Minibinder variants against a Thermobifida ATPase domain protein

The target is a histidine kinase/HSP90-like ATPase domain-containing protein from Thermobifida.

Target sequence: MSLHAAHPLHPTQSARARWFPGRPGSISQVRRFIAEELPSHPRQDDAILLTSELATNAIEHTRSGQHGDGFFVTVEHTCTEIVRITVHDSGNRQQTPHVTKPETDDEHGRGLFIVDALADRWGSRKGWHGQETWFEI

Starting binder: QLPLLVVFIDRDNIDDVIARSSERVRRVLRRIRRLLRRRPGKIFGVGLFQRGDRVAIVYAIVDEDGDPETRVVNINTDDVERAERELDALQ

A model of the two together, with the target as the first chain:
């Protein structure tokens, strides 16, 4: 089964998702996943850097870094040639659902500075059973 | 752009997610629930992804090599029947 082939809204649209264990060793696999998804993108290196920062934040600052837990990365290609990459983590046990504004959030620290500097757009949201941070290039 | 909603699923909440889900989602999640209970080291990373009316179940199967392999089940496709066969074989 392949996410690339499932349910595009337009023939050129695609979406891929992959789960990674919440361990530092997963970062190389995350980088490889992004490289494979953006093989010709002129900003591939930026996408790899930003996704690595978000994945590191998930590992270091959320329940995704706990034994047996992890995070999802999704890569979405739109018909406008914009790529959105989202890291979905398990959040913290004390959190309840709410929407946060795109900004440097205390929970995400240094990684969000780099995302804010390099992404065309980005945002973060806390959901029912986790949280997500996304950027577009 | 419609938001992509993600629900992390584990042993503690899977019964509740099943109860709130469509029949095709329940067919897959019941099999995942059995694996979570019987083979807890075999399946990880269970999530329900939704954008508008598009729904997918994502999970990872761990083989003897220890590297997880992600599976994606798009609920509106034959993925459901294929996932049922694979998950049944892993019991």

Every structure here, and every gain, loss or lack of change, is computed rather than measured.

What does Phe49→Met/Asn74→Glu do to the starting binder? The variant ranks lower, so the start remains the parent. Phe49, on the binder's second strand, lies against target Phe72, Thr74 and His88, while Asn74, on the fourth, has no lasting partner. Losing the aromatic ring is a plausible cause, but the mutations come together and the variant cannot be reliably placed on the target.

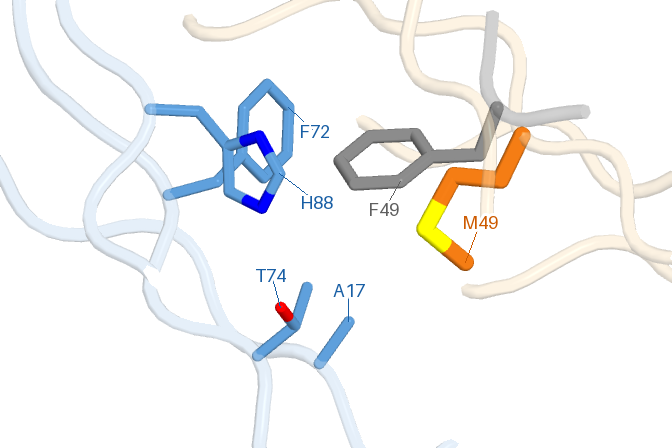
Phe49→Met, with the old side chain in gray, the new one in orange and target Phe72, Thr74 and His88 in blue. Dashes in these pictures mark polar contacts in a single prediction; some don't hold up in repeat predictions, and the text doesn't count them.

How does Gln1→Phe/Val7→Glu fare? It is expected to be a stronger binder and becomes the parent. At the binder's N-terminus, Gln1 only grazes target Arg84 and Glu136, whereas the broader phenylalanine rests against both and against Thr78. On the first strand, position 7 meets target His129 as either valine or glutamate. Added packing or a polar partner for the histidine could help, and neither mutation can be credited alone.

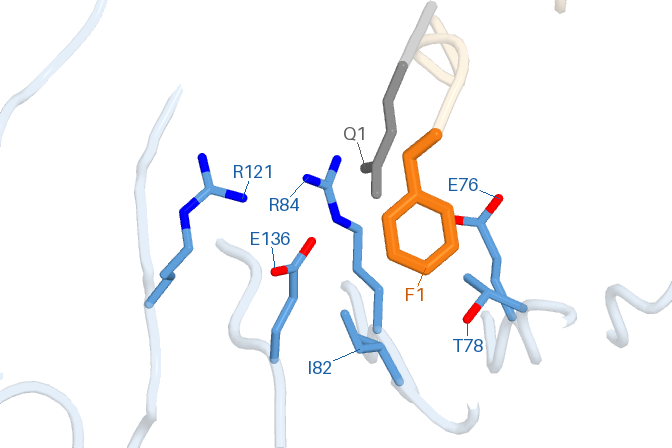
Gln1→Phe beside target Thr78, Arg84 and Glu136.

What happens with Phe44→Ala? The mutation is predicted to stabilize the complex and is carried forward. On the second strand, phenylalanine touches target Trp19 and Gly68, while alanine keeps only Trp19. A methyl group may leave the bulky tryptophan more room to settle against the binder.

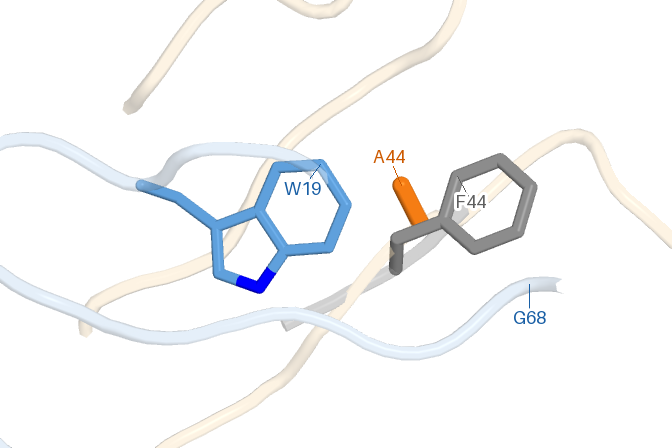
Phe44→Ala with target Trp19 and Gly68.

What is the effect of Phe8→Trp/Phe49→Trp? It is computed to be strongly unfavorable, and the parent stays. Phe8, on the first strand, sits against target Phe72, His88, Asp89 and Ser90, and Phe49 shares the first two of those partners. Two larger rings may overcrowd this patch, though there is no dependable model of the variant's complex to show it.

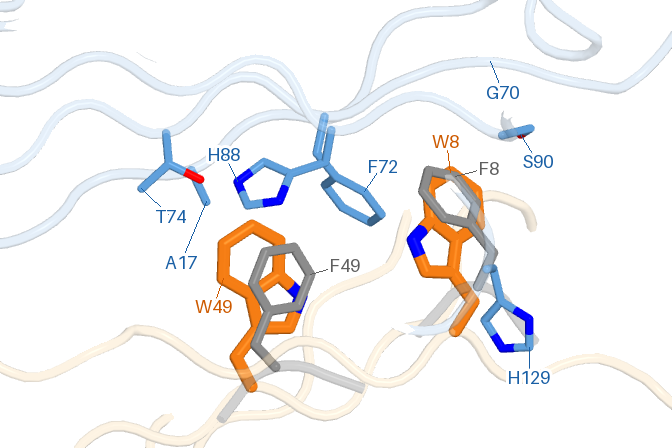
Phe8→Trp/Phe49→Trp around target Phe72, His88 and Ser90.

Where does Phe8→Gly/Asn74→Met rank? It falls far below the parent and is dropped. Glycine removes the ring that covers target Phe72 and His88, and it generally suits strands poorly. Methionine cannot replace the side-chain hydrogen bonding of Asn74, which in this parent reaches the backbone of target Leu9 and His10. Either loss could matter, and how the variant would sit is uncertain.

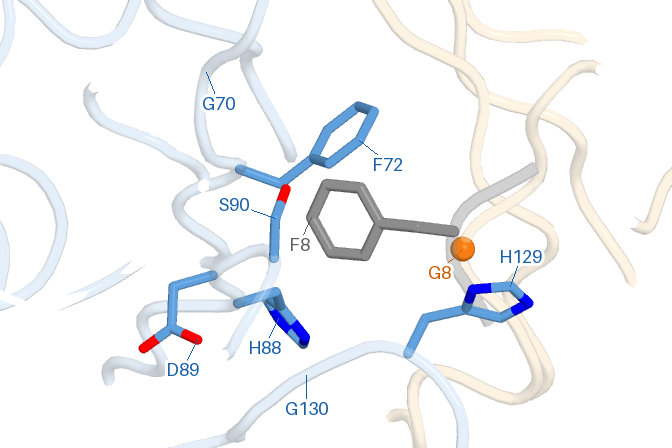
Phe8→Gly near target Phe72, His88, Asp89 and Ser90.

Does Thr77→Ser make a difference? The variant ranks higher and takes over as parent. Thr77, in a binder loop, leans on target Pro11, while serine, a methyl group smaller, makes no consistent contact. Binder Leu4 also leaves target Leu9, and binder Thr70 loses a backbone hydrogen bond to target His7. These losses do not explain the gain.

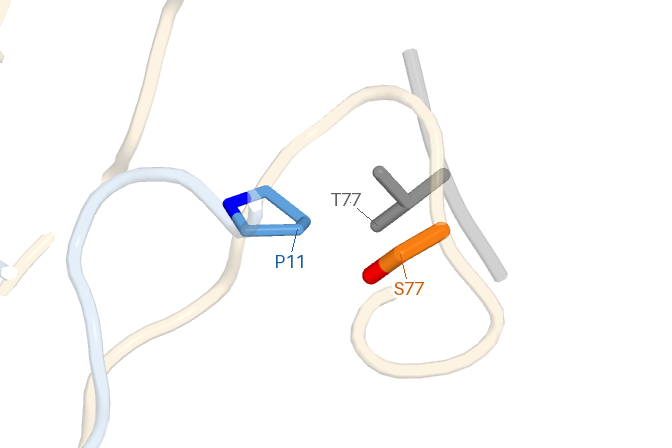
Thr77→Ser next to target Pro11.

How does the complex respond to Ala60→Tyr/Val72→Ser? The pair is predicted to destabilize it greatly and is not kept. Ala60, on the third strand, meets target Trp19, and Val72, on the fourth, meets target His7 and Leu9. Tyrosine may crowd the tryptophan, and serine gives up nonpolar surface. With no trustworthy placement of the variant, both remain inferences.

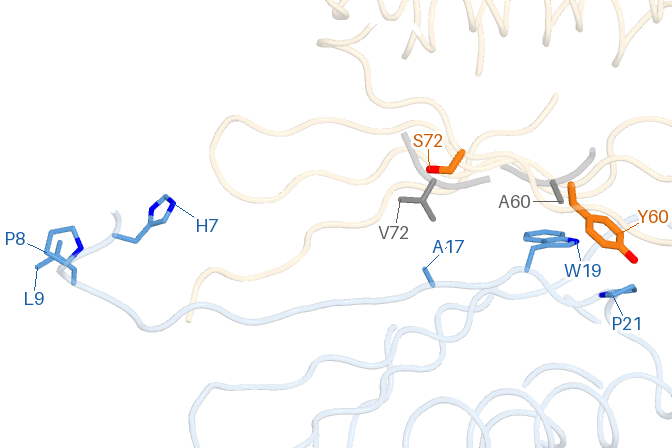
Ala60→Tyr/Val72→Ser with target His7, Leu9 and Trp19.

What about Phe8→Tyr? A weaker binder is expected, so phenylalanine stays. Tyrosine still lies against target Phe72, His88 and Asp89 and adds hydrogen bonds to the backbone of the last two. However, it loses target Ser90, and binder Asn74 parts from target Leu9. The new bonds may not repay the cost of fitting a hydroxyl here and stripping it of water.

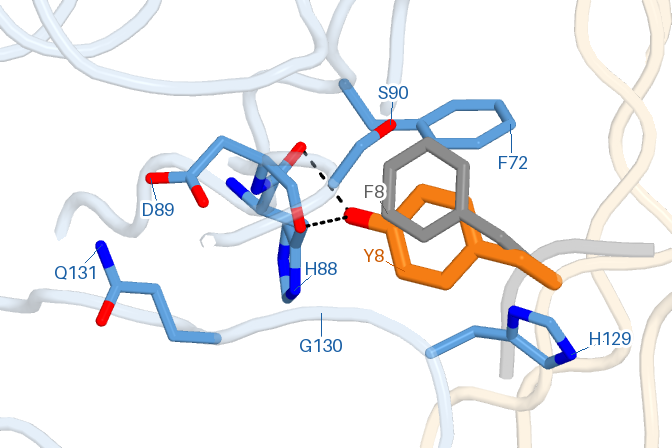
Phe8→Tyr among target Phe72, His88, Asp89 and Ser90.

How does Phe1→Gln/Glu69→Asp compare with the parent? It ranks about level, and the parent is retained. Glutamine gives up the contacts with target Thr78, Arg84 and Glu136. On the fourth strand, Glu69 rests on target His4, whereas the shorter aspartate only brushes it and target Leu3. Unless the mutations offset each other, the packing of Phe1 seems to contribute little.

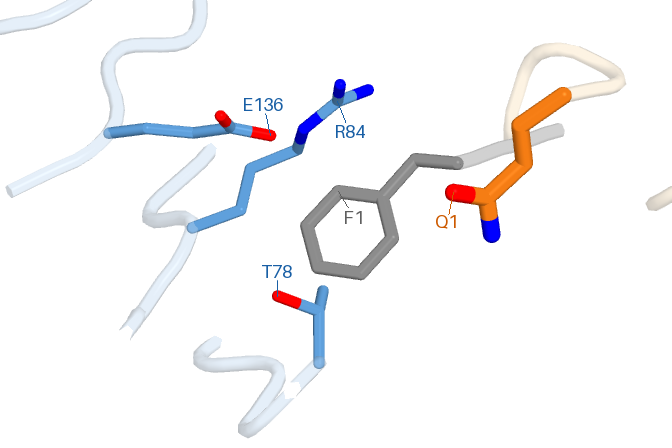
Phe1→Gln with target Thr78, Arg84 and Glu136.

What follows from Ala60→Asp? This mutation is computed to be highly unfavorable and is discarded. Alanine offers target Trp19 a small nonpolar surface, while aspartate brings a charge that is costly to bury. No reliable bound arrangement emerges, but this result and the earlier variant carrying Tyr60 both fit a tight site suited to alanine.

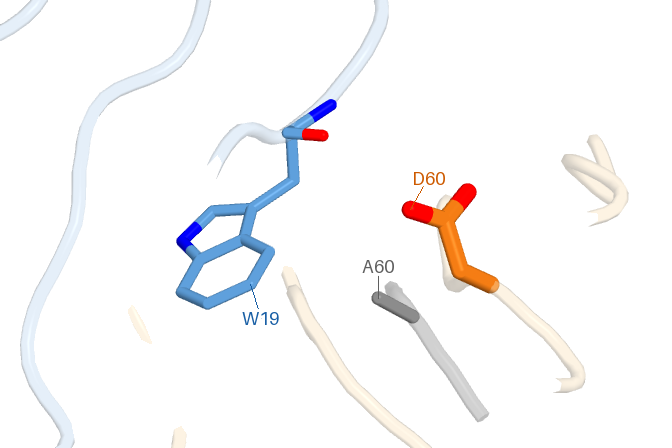
Ala60→Asp beside target Trp19.

How does Ala44→Tyr turn out? The variant is expected to be a much weaker binder, and alanine remains. Tyrosine touches target Trp19 and Gly68, as the original phenylalanine does. Since both rings rank below alanine, bulk at this position probably hinders the fit despite the added contact.

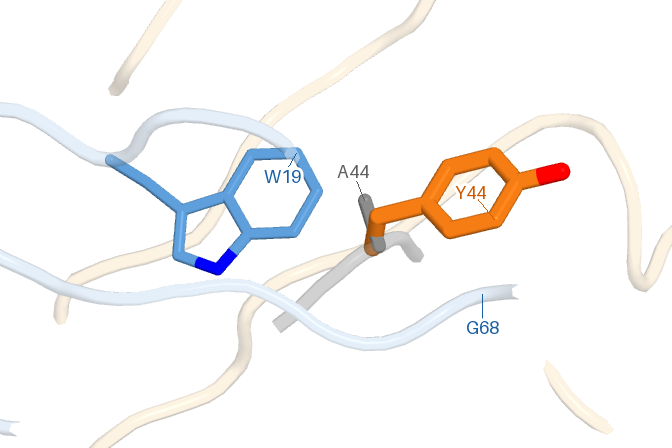
Ala44→Tyr near target Trp19 and Gly68.

Does Phe1→Tyr change the prediction? Its computed effect is roughly neutral, leaving the parent in place. Tyrosine keeps target Thr78 and Arg84 but loses Glu136, while binder Phe8 gains a hydrogen bond between its backbone and that of target His129. The terminal position appears tolerant, perhaps because a chain end can adjust easily.

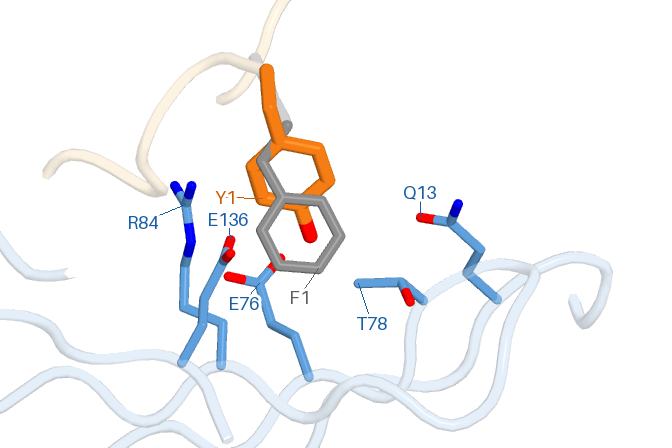
Phe1→Tyr alongside target Thr78, Arg84 and Glu136.

What does Val46→Ile do? Predicted stability is about the same, and the mutation is not adopted. Either side chain on the second strand only skims target Phe72, so the extra carbon seems to add little. The binder shifts, gaining a backbone hydrogen bond from its Phe8 to target His129, while its Val72 and Asn74 lose touch with target Leu9. These changes may balance.

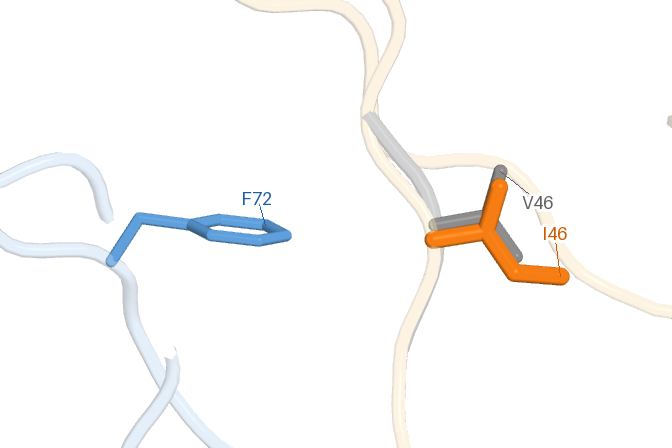
Val46→Ile next to target Phe72.

Where does Glu69→Tyr stand? It ranks lower and is set aside. Glutamate lies against target His4, but tyrosine finds no stable partner, although binder Leu4 picks up a contact with target His88. The cost may come from replacing a negative charge with a large ring that has nothing to settle against.

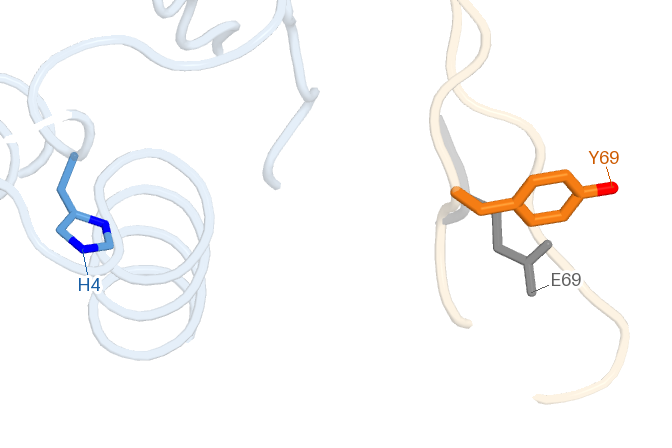
Glu69→Tyr with target His4.

What comes of Phe1→Gln/Arg71→Leu? The pair is predicted to destabilize the complex, so the parent is unchanged. Glutamine trades the ring's packing for glancing contacts with target Glu76 and Thr78. On the fourth strand, leucine reaches target His4 where arginine has no regular partner, but binder Val72 and Asn74 lose target Leu9. The earlier neutral variant carrying Gln1 casts suspicion on Leu71, though that mutation is not tested alone.

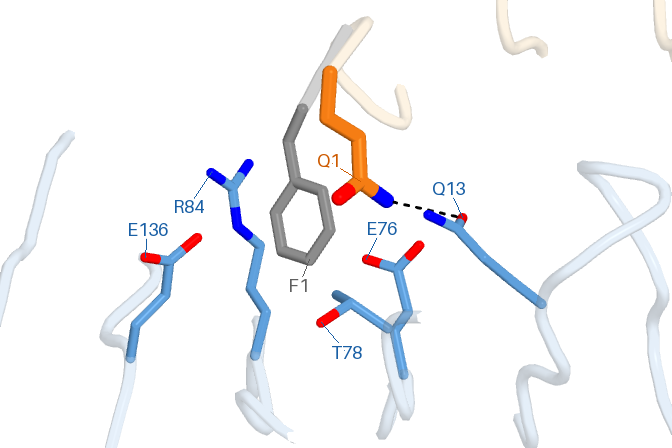
Phe1→Gln near target Glu76, Thr78, Arg84 and Glu136.

How does Glu69→Asp fare by itself? It is computed to be essentially neutral and is not carried forward. Aspartate loses the contact with target His4, just as tyrosine does, so that contact is unlikely to explain the tyrosine result. Keeping a negative charge or avoiding bulk may matter more. Since this mutation is neutral with or without Phe1→Gln, the ring at position 1 also looks dispensable.

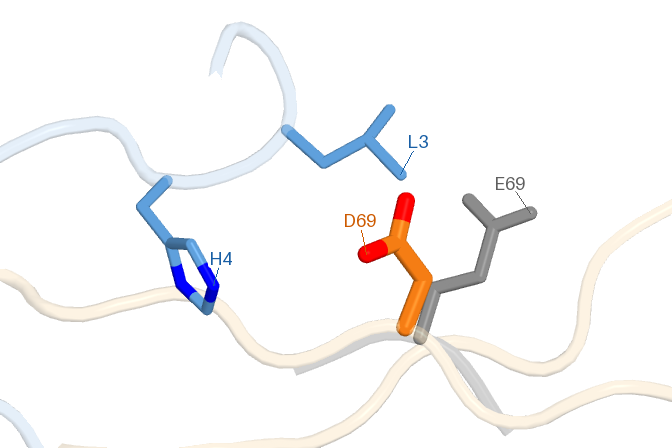
Glu69→Asp beside target Leu3 and His4.

The best design overall carries Gln1→Phe/Val7→Glu/Phe44→Ala/Thr77→Ser. It ranks far higher than the start, and its interface is predicted with confidence.

Final binder: FLPLLVEFIDRDNIDDVIARSSERVRRVLRRIRRLLRRRPGKIAGVGLFQRGDRVAIVYAIVDEDGDPETRVVNINSDDVERAERELDALQ

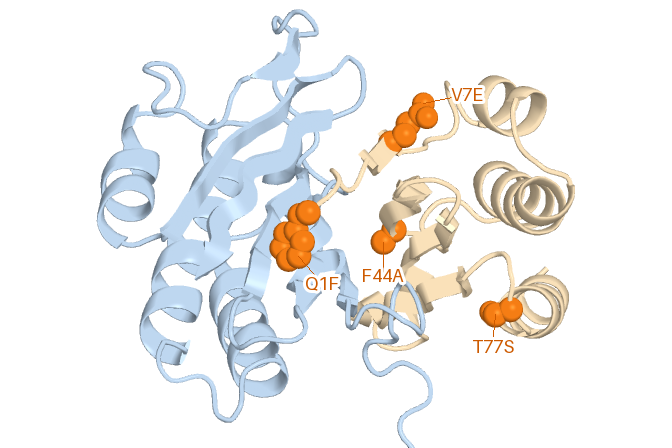
The whole final complex, with the target in pale blue, the binder in pale orange and the side chains that differ from the start as orange spheres.

What does this target want from a binder? The predictions favor a face of strands with phenylalanine at binder positions 8 and 49 over target Phe72 and His88, flanked by binder Val6 and Val58. Every variant that replaces either ring ranks lower, although only Phe8→Tyr isolates one. Opposite target Trp19, they favor small nonpolar side chains, with alanine at both 44 and 60 and binder Pro68 and Thr70 alongside.

Around these patches, the modelled interface keeps binder Glu7 against target His129, a salt bridge from binder Arg51 to target Glu76, and binder Val72 and Asn74 along the target's N-terminal loop, none of them tested singly. Serine is preferred to threonine at binder position 77, either acidic residue serves at 69, and positions 1 and 46 tolerate the replacements tried. The predictions argue against a ring at 44, a negative charge or probably bulk at 60, and tyrosine at 8 or 69.